# Side-chain swaps in a minibinder against a DUF6673 family protein

The target was a DUF6673 family protein from Oscillospiraceae.

Target sequence: MAGIRVNTGVKRIEVNDDGDYITLSLSDNDFLNRFFALYENSQKMANEFSSSEAQIREKYQGDAETSAACLREVLSIYTEAGKNMMSEVDNLFGAGTCQKVFGDITPSFELYYDFFEQLTPYLQEFAKEKTQRMSKYSAARTGNV

Starting binder: DEEELEEEIELLLEFLRVSFELYFEVFFILLELLFIYIFFGGGDNNDPDDPPEERAFERMIDRLEEELERALRRLRRETAAVLRRLRRVRRRRA

Co-folded model of the target and the binder:
């Protein structure tokens, strides 16, 4: 079969016991742009959250009924931050990614950290394949178990 | 008692702050590491003949890895402290 084949560098990573996967495409400039956007939006989210929490706590002062309302409102902000990150992860890896990875929940940031930490060796391996600069560091760091 | 309820709610607020803000912090440090790996990293970090730019990125990676480890230790310490306080408050109410 005559033809030209280009290695697009797409990697498939299984994310649940049902055989679902995500794709990792570091040769895709749109993926790189979306990853940078995730990084920038996460910094904005952290700043806005800290400001909003401080305003809510100032609004509610030291009464038990007021403290319960404060707790409810802070929980609402945490929930919105989790939903916003869900949209960012889905934008990065494709619609439905968070459902495949986390199920039908709004993940905590512990779960987002866990997900990206598990992705780290795959991202390091892909970067190594491009430039070879991280090969020793990546192998020592991944802790393949 | 209203005072005991307020104390427990304040500890729950502190637990949420610790759980969310500190995990946000460790998550951002991890994202910064991944960004550097993807866009600037590569090659043999043990090569003393690397250009100055590459040695700067290697130092940046080392610094961020140390920062991440410190943030994780802080997260674990503060989470444990809040949980101990909550358990003491609940024992007093029982």
């Amino acid at each position: 079969m005559a033809g030209i084949r280009v290695n697009t560098g797409v990697k498939r990573i299984e994310v649940n016991d049902d055989g679902d996967y995500i794709t990792l495409s570091l040769s895709d400039n749109d993926f790189l742009n979306r990853f940078f956007a995730l990084y920038e939006n996460s910094q904005k989210m952290a700043n806005e959250f800290s400001s909003s929490e401080a305003q809510i706590r100032e609004k509610y002062q030291g009464d038990a009924e007021t403290s319960a309302a404060c707790l409810r409102e802070v929980l609402s902000i945490y929930t919105e931050a989790g939903k916003n990150m869900m949209s960012e992860v889905d934008n990065l890896f494709g619609a439905g990614t968070c459902q495949k990875v986390f199920g039908d929940i709004t993940p905590s940031f512990e779960l987002y950290y866990d997900f990206f930490e598990q992705l780290t060796p795959y991202l390091q391996e892909f970067a190594k394949e491009k430039t070879q600069r991280m090969s020793k560091y990546s192998a020592a760091r991944t802790g393949n178990v | 008692d209203e005072e005991e309820l307020e104390e427990e709610i304040e500890l729950l607020l502190e637990f949420l702050r610790v759980s969310f803000e500190l995990y946000f912090e460790v998550f951002f440090i991890l994202l910064e590491l991944l960004f550097i790996y993807i866009f600037f990293g590569g090659g043999d970090n043990n090569d003393p003949d690397d250009p100055p730019e590459e040695r700067a990125f290697e130092r940046m990676i080392d610094r961020l890895e140390e920062e991440l480890e410190r943030a994780l230790r802080r997260l674990r310490r503060e989470t444990a402290a809040v949980l101990r306080r909550l358990r003491r408050v609940r024992r007093r109410r029982a």

Every structure here, and every gain, loss or tie, was a computational estimate rather than a measurement.

## L16I+L30A

Both leucines sat on the binder's first helix, L16 against target L75 and Y78, and L30 against target Y113, F116 and E117. Under L16I+L30A, predicted affinity dropped steeply, and the starting design remained the parent.

I16 kept only target L75, while A30 just grazed Y113. Lost packing at position 30 or an awkward fit of the branched isoleucine could have been responsible, but the paired swaps could not be separated.

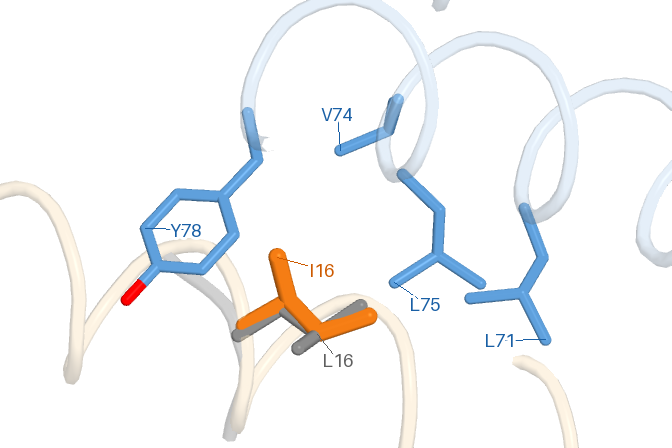
L16I beside target L71, V74, L75 and Y78, with the old side chain in gray, the new one in orange and target residues in blue. Only one of the repeated predictions is pictured each time, with dashes for its possible hydrogen bonds; the text follows the consensus of the predictions, so the two can differ.

## G43S

Binder G43 lay in a loop and had no lasting contact with the target. With G43S, predicted binding held steady, so the parent was unchanged.

The serine only brushed target T131. A small polar group at the rim of the interface probably buried too little surface to matter.

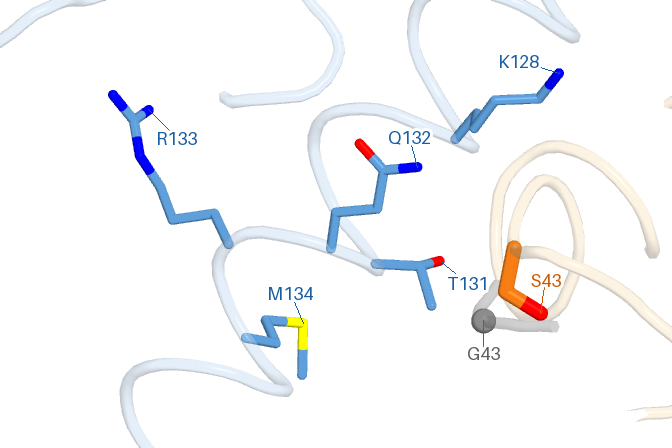
G43S with target K128, T131 and nearby residues.

## L68H

L68, on the binder's second helix, made only glancing contact with target Y113. The L68H variant, modelled in complex with the target, seemed no different as a binder and was set aside.

The histidine leaned on Y113 and hydrogen bonded to it, while binder Y23 traded target F109 for Y113. A new hydrogen bond often just replaces one to water, which may explain the lack of gain.

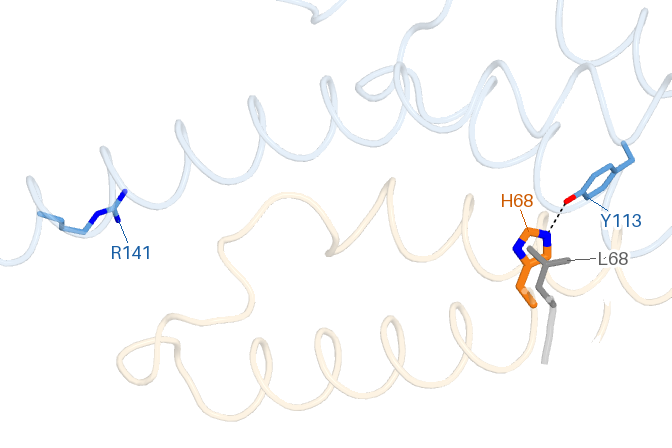
L68H with target Y113 and R141.

## L31V+G43L

Binder L31 nestled among target F35, Y39 and F116 from the first helix, whereas G43 in the loop had no regular partner. Under L31V+G43L, computed affinity fell sharply, and the parent stayed.

The complex could not be modelled reliably, leaving no contacts to read. Valine is shorter than leucine and less suited to helices, so it may have underfilled that aromatic pocket, though G43L could also have contributed.

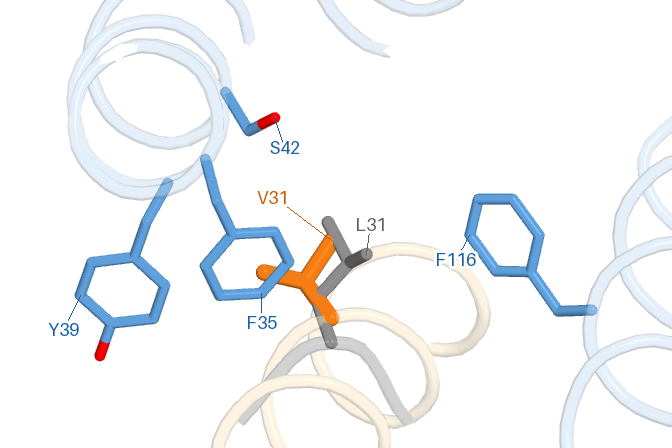
L31V with target F35, Y39, S42 and F116.

## F20M+I38E

On the binder's first helix, F20 rested among target F49, Y78, A81 and F109, and I38 met target L26, F35 and L123. With F20M+I38E, predicted binding weakened greatly, and the pair was dropped.

No trustworthy binding pose emerged. One swap removed a ring from an aromatic cluster and the other brought charge to a greasy patch, so either was a plausible cause.

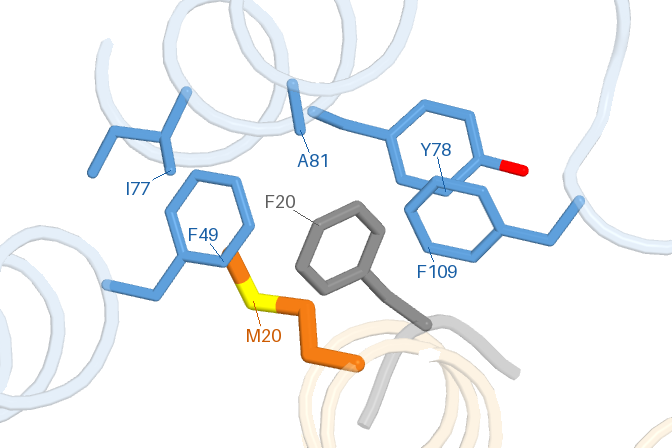
F20M with target F49, Y78, A81 and F109.

## L31V+E65Y

Here the swap at binder L31, neighbor to target F35, Y39 and F116, was paired with one at E65, a second-helix residue without steady target contact. The modelled L31V+E65Y variant appeared to be a far weaker binder and was discarded.

Again the binder could not be placed with confidence. L31V had now failed alongside different partners, making it the likely culprit, although it was never tried alone.

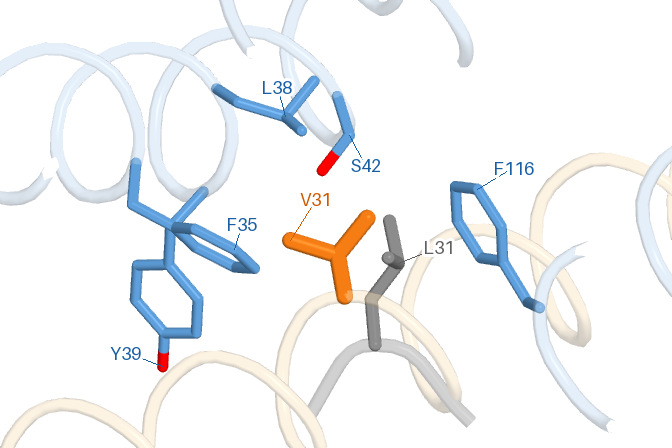
L31V with target F35, L38, Y39 and F116.

## F35V+F40Y

Toward the end of the binder's first helix, F35 touched target F36, while F40 had no consistent contact. Under F35V+F40Y, predicted affinity moved upward, and this variant became the parent.

Binder V35 now met target F35, F36 and Y39, and binder Y40 skimmed target T131. Binder L31 also reached target L38, and binder G41 formed a backbone hydrogen bond with target K128, though binder I38 lost target L123. The smaller valine may have let the helix settle closer, but neither swap could be credited alone.

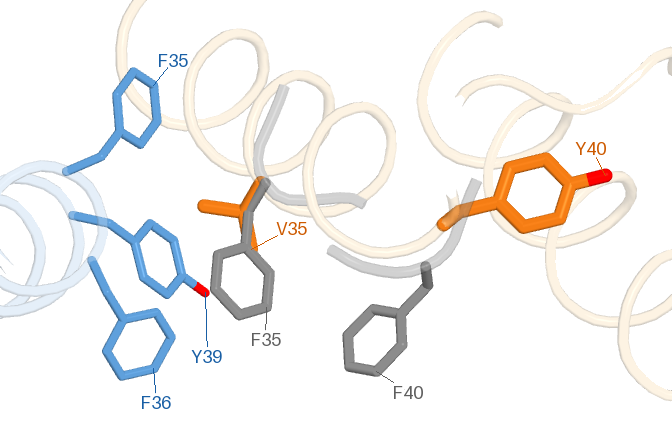
F35V+F40Y with target F35, F36 and Y39.

## L16A

In the new parent, L16 on the binder's first helix lay against target L71, L75 and Y78. With L16A, computed binding was essentially unchanged, and the parent was retained.

Alanine kept only faint contact with those residues, so the leucine's bulk was apparently dispensable. That made simple loss of packing at position 16 a less likely explanation for L16I+L30A, although the parents differed.

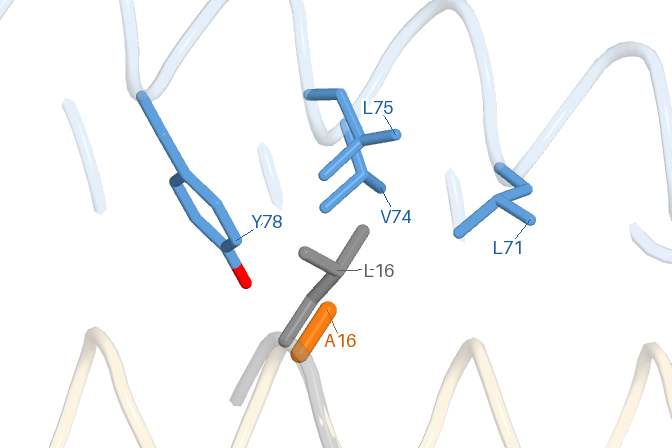
L16A with target L71, V74, L75 and Y78.

## F24M+G42Y

Binder F24, midway along the first helix, contacted target S42, M45, A46, F49 and F109. Binder G42, in the loop, lightly touched target A127 and K128. In the model, F24M+G42Y seemed to bind about as well as the parent, which stayed in place.

M24 held on to target A46, F49 and F109. Y42 lay against target A127 and K128 and made a backbone hydrogen bond to T131, but binder G41 lost its bond to K128. Methionine may have been an adequate hydrophobic substitute, or gains and losses may have cancelled.

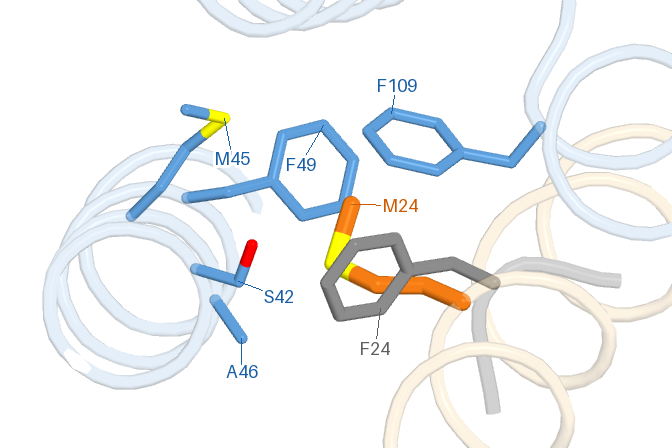
F24M with target S42, M45, A46, F49 and F109.

## L34R

From the binder's first helix, L34 pointed into a patch formed by target F35, F116, T120 and L123. Under L34R, predicted affinity plunged, and the swap was not kept.

No dependable complex was obtained. Arginine would have pushed a long, charged side chain into a largely nonpolar site, and the cost of stripping away its water was the likely problem.

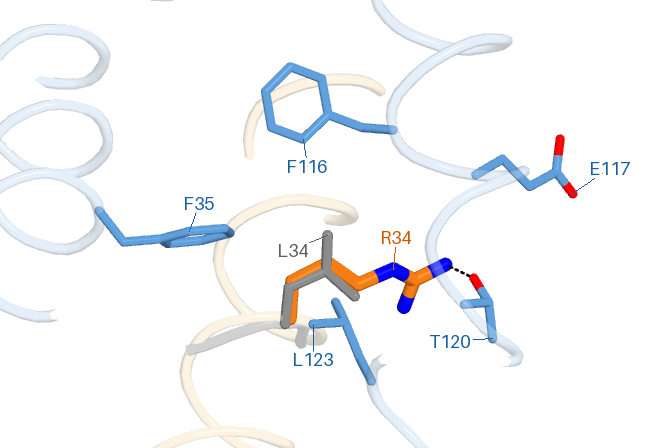
L34R with target F35, F116, T120 and L123.

## E32R

E32, on the binder's first helix, lay against target Y39. With E32R, predicted binding stayed level, and the parent carried on.

Arginine rested on the same tyrosine. Since reversing the charge made little difference, the contact probably relied on the hydrocarbon stretch that both side chains share.

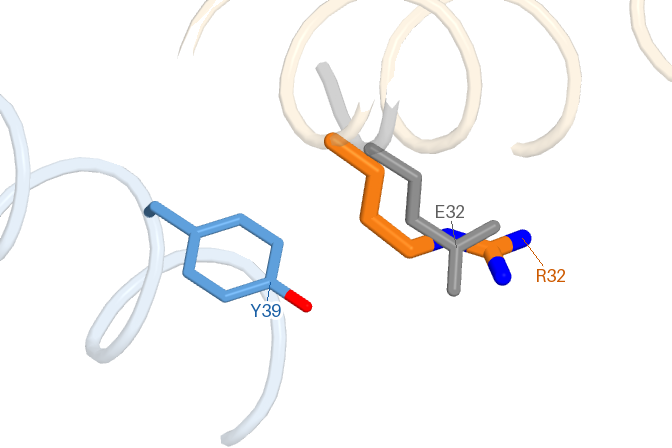
E32R with target Y39.

## L13Q+G41I

Binder L13, early in the first helix, touched target C70, L71 and V74. In the loop, binder G41 made backbone hydrogen bonds to target K128 and T131. The modelled L13Q+G41I variant looked no stronger or weaker than the parent and was not adopted.

Q13 kept target L71 and hydrogen bonded to the backbone of target S67, while I41 had no lasting contact. The loop's hydrogen bonds were evidently expendable, at least alongside the glutamine's new one.

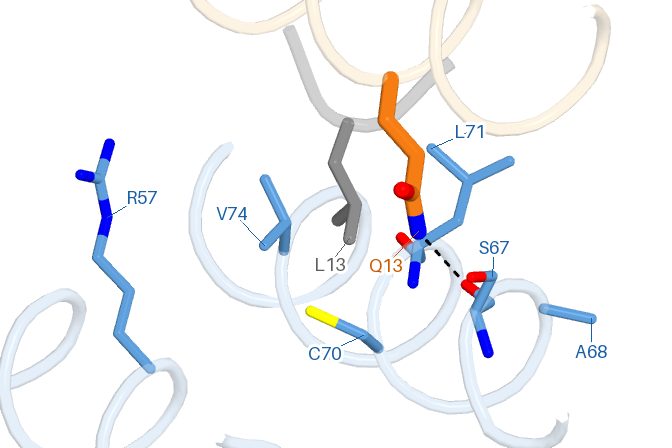
L13Q with target S67, C70, L71 and V74.

## L12M+L30T

On the binder's first helix, L12 only grazed target L71, while L30 met target Y113, F116 and E117. Under L12M+L30T, computed affinity hardly moved, leaving the parent as it was.

M12 was just as peripheral, and T30 retained only target F116. The earlier A30 had lost that ring, so reaching F116 may have been what mattered, though the accompanying swaps and parents differed.

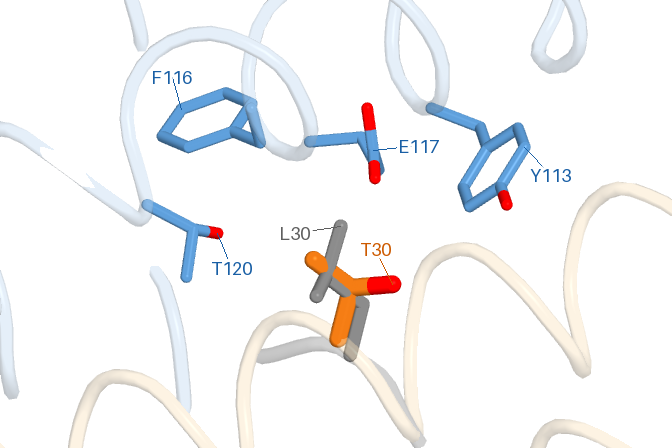
L30T with target Y113, F116, E117 and T120.

## E32A

This swap returned to binder E32, the first-helix glutamate resting on target Y39. With E32A, predicted binding weakened drastically, and the glutamate stayed.

The model no longer settled on a credible pose. Taken with E32R, this suggested a need for a long side chain of either charge, although so modest a contact did not fully explain so large a loss.

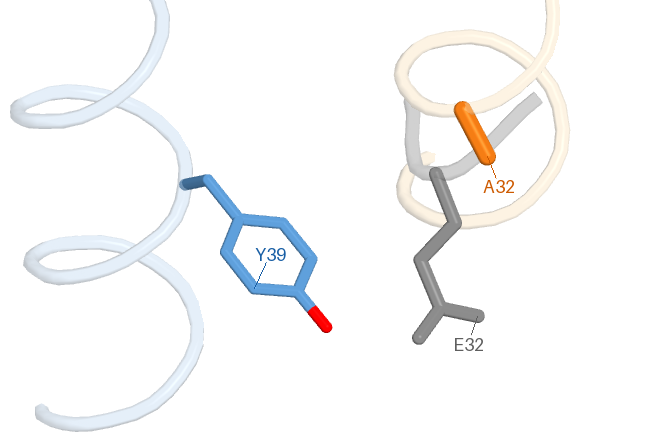
E32A with target Y39.

## E21H

E21, on the binder's first helix, sat close to target E53, putting negative charges side by side. The E21H variant, modelled with the target, appeared to be a stronger binder and became the parent.

The histidine hydrogen bonded to target E53 and lay against both it and F49. Elsewhere, binder R17 reached target V74, and binder Y23 and I38 gained hydrogen bonds to target E110 and K130, respectively. Replacing a repulsion with a hydrogen bond and ring contact probably drove the gain.

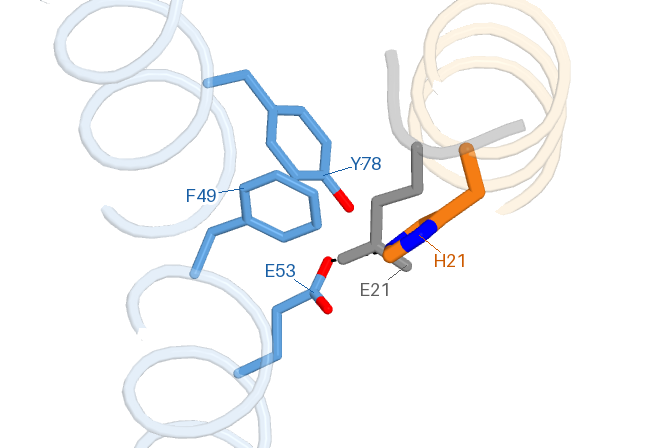
E21H with target F49, E53 and Y78.

## L31Y+L68F

In this parent, binder L31 on the first helix contacted target L38, Y39 and F116, and L68 on the second helix brushed target Y113. Under L31Y+L68F, predicted affinity fell a long way, and the parent was kept.

Y31 touched target F35, L38 and Y39 but lost F116, while F68 leaned on Y113. Binder Y23 also lost its hydrogen bond to target E110. Since a ring at position 68 had been tolerated in L68H, the bulky tyrosine was the likelier cause, though it was not isolated.

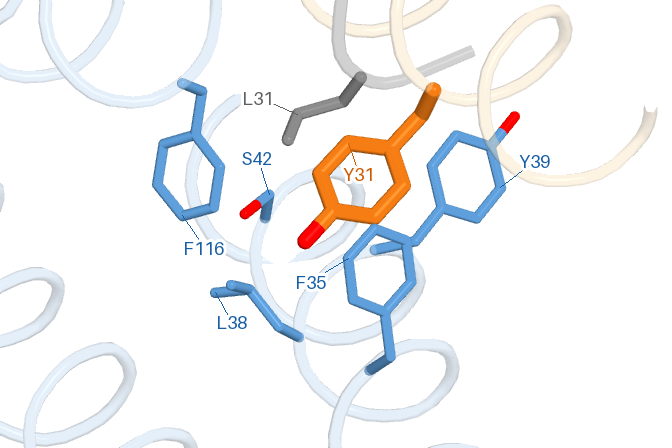
L31Y with target F35, L38, Y39 and F116.

## What this target wants from a binder

The best design was F35V+F40Y+E21H, predicted to bind better than the start and modelled with a confident interface.

Final binder: DEEELEEEIELLLEFLRVSFHLYFEVFFILLELLVIYIFYGGGDNNDPDDPPEERAFERMIDRLEEELERALRRLRRETAAVLRRLRRVRRRRA

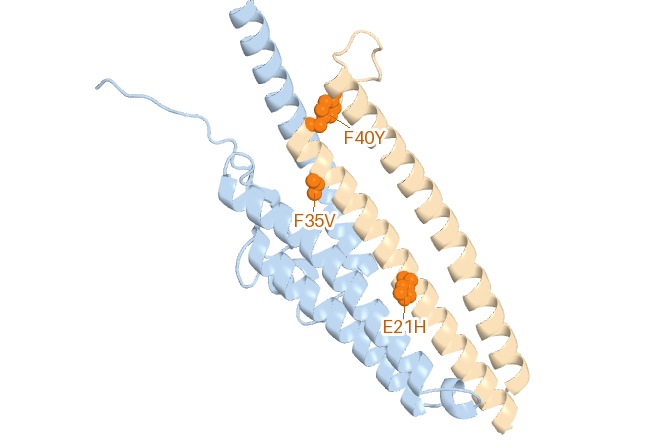
The whole final complex, with the target in pale blue, the binder in pale orange and side chains that differ from the start as orange spheres.

The predictions favored a long helix presenting a hydrophobic face to the target's aromatic residues. Binder F20, F24 and F27 gathered around target F109, while binder L30, L31 and L34 surrounded target F116, and binder I38 met target F35 and L123. Leucine looked best at position 31, where variants with a smaller or larger residue fared badly. Arginine at 34 was strongly disfavored, as were the pairs F20M+I38E and L16I+L30A.

Beside that core, the models preferred histidine to glutamate at binder position 21, facing target E53. Position 32 appeared to need a long side chain against target Y39, with glutamate or arginine serving and alanine best avoided. Valine at 35 and tyrosine at 40 were favored as a pair.

Binder positions 12, 13, 16, 24, 30, 41 to 43 and 68 each accepted some change, but added contacts in the loop or on the second helix brought no predicted gain. Overall, the predictions favored preserving the close hydrophobic fit, keeping charge out of it and relieving charge repulsion at its edge.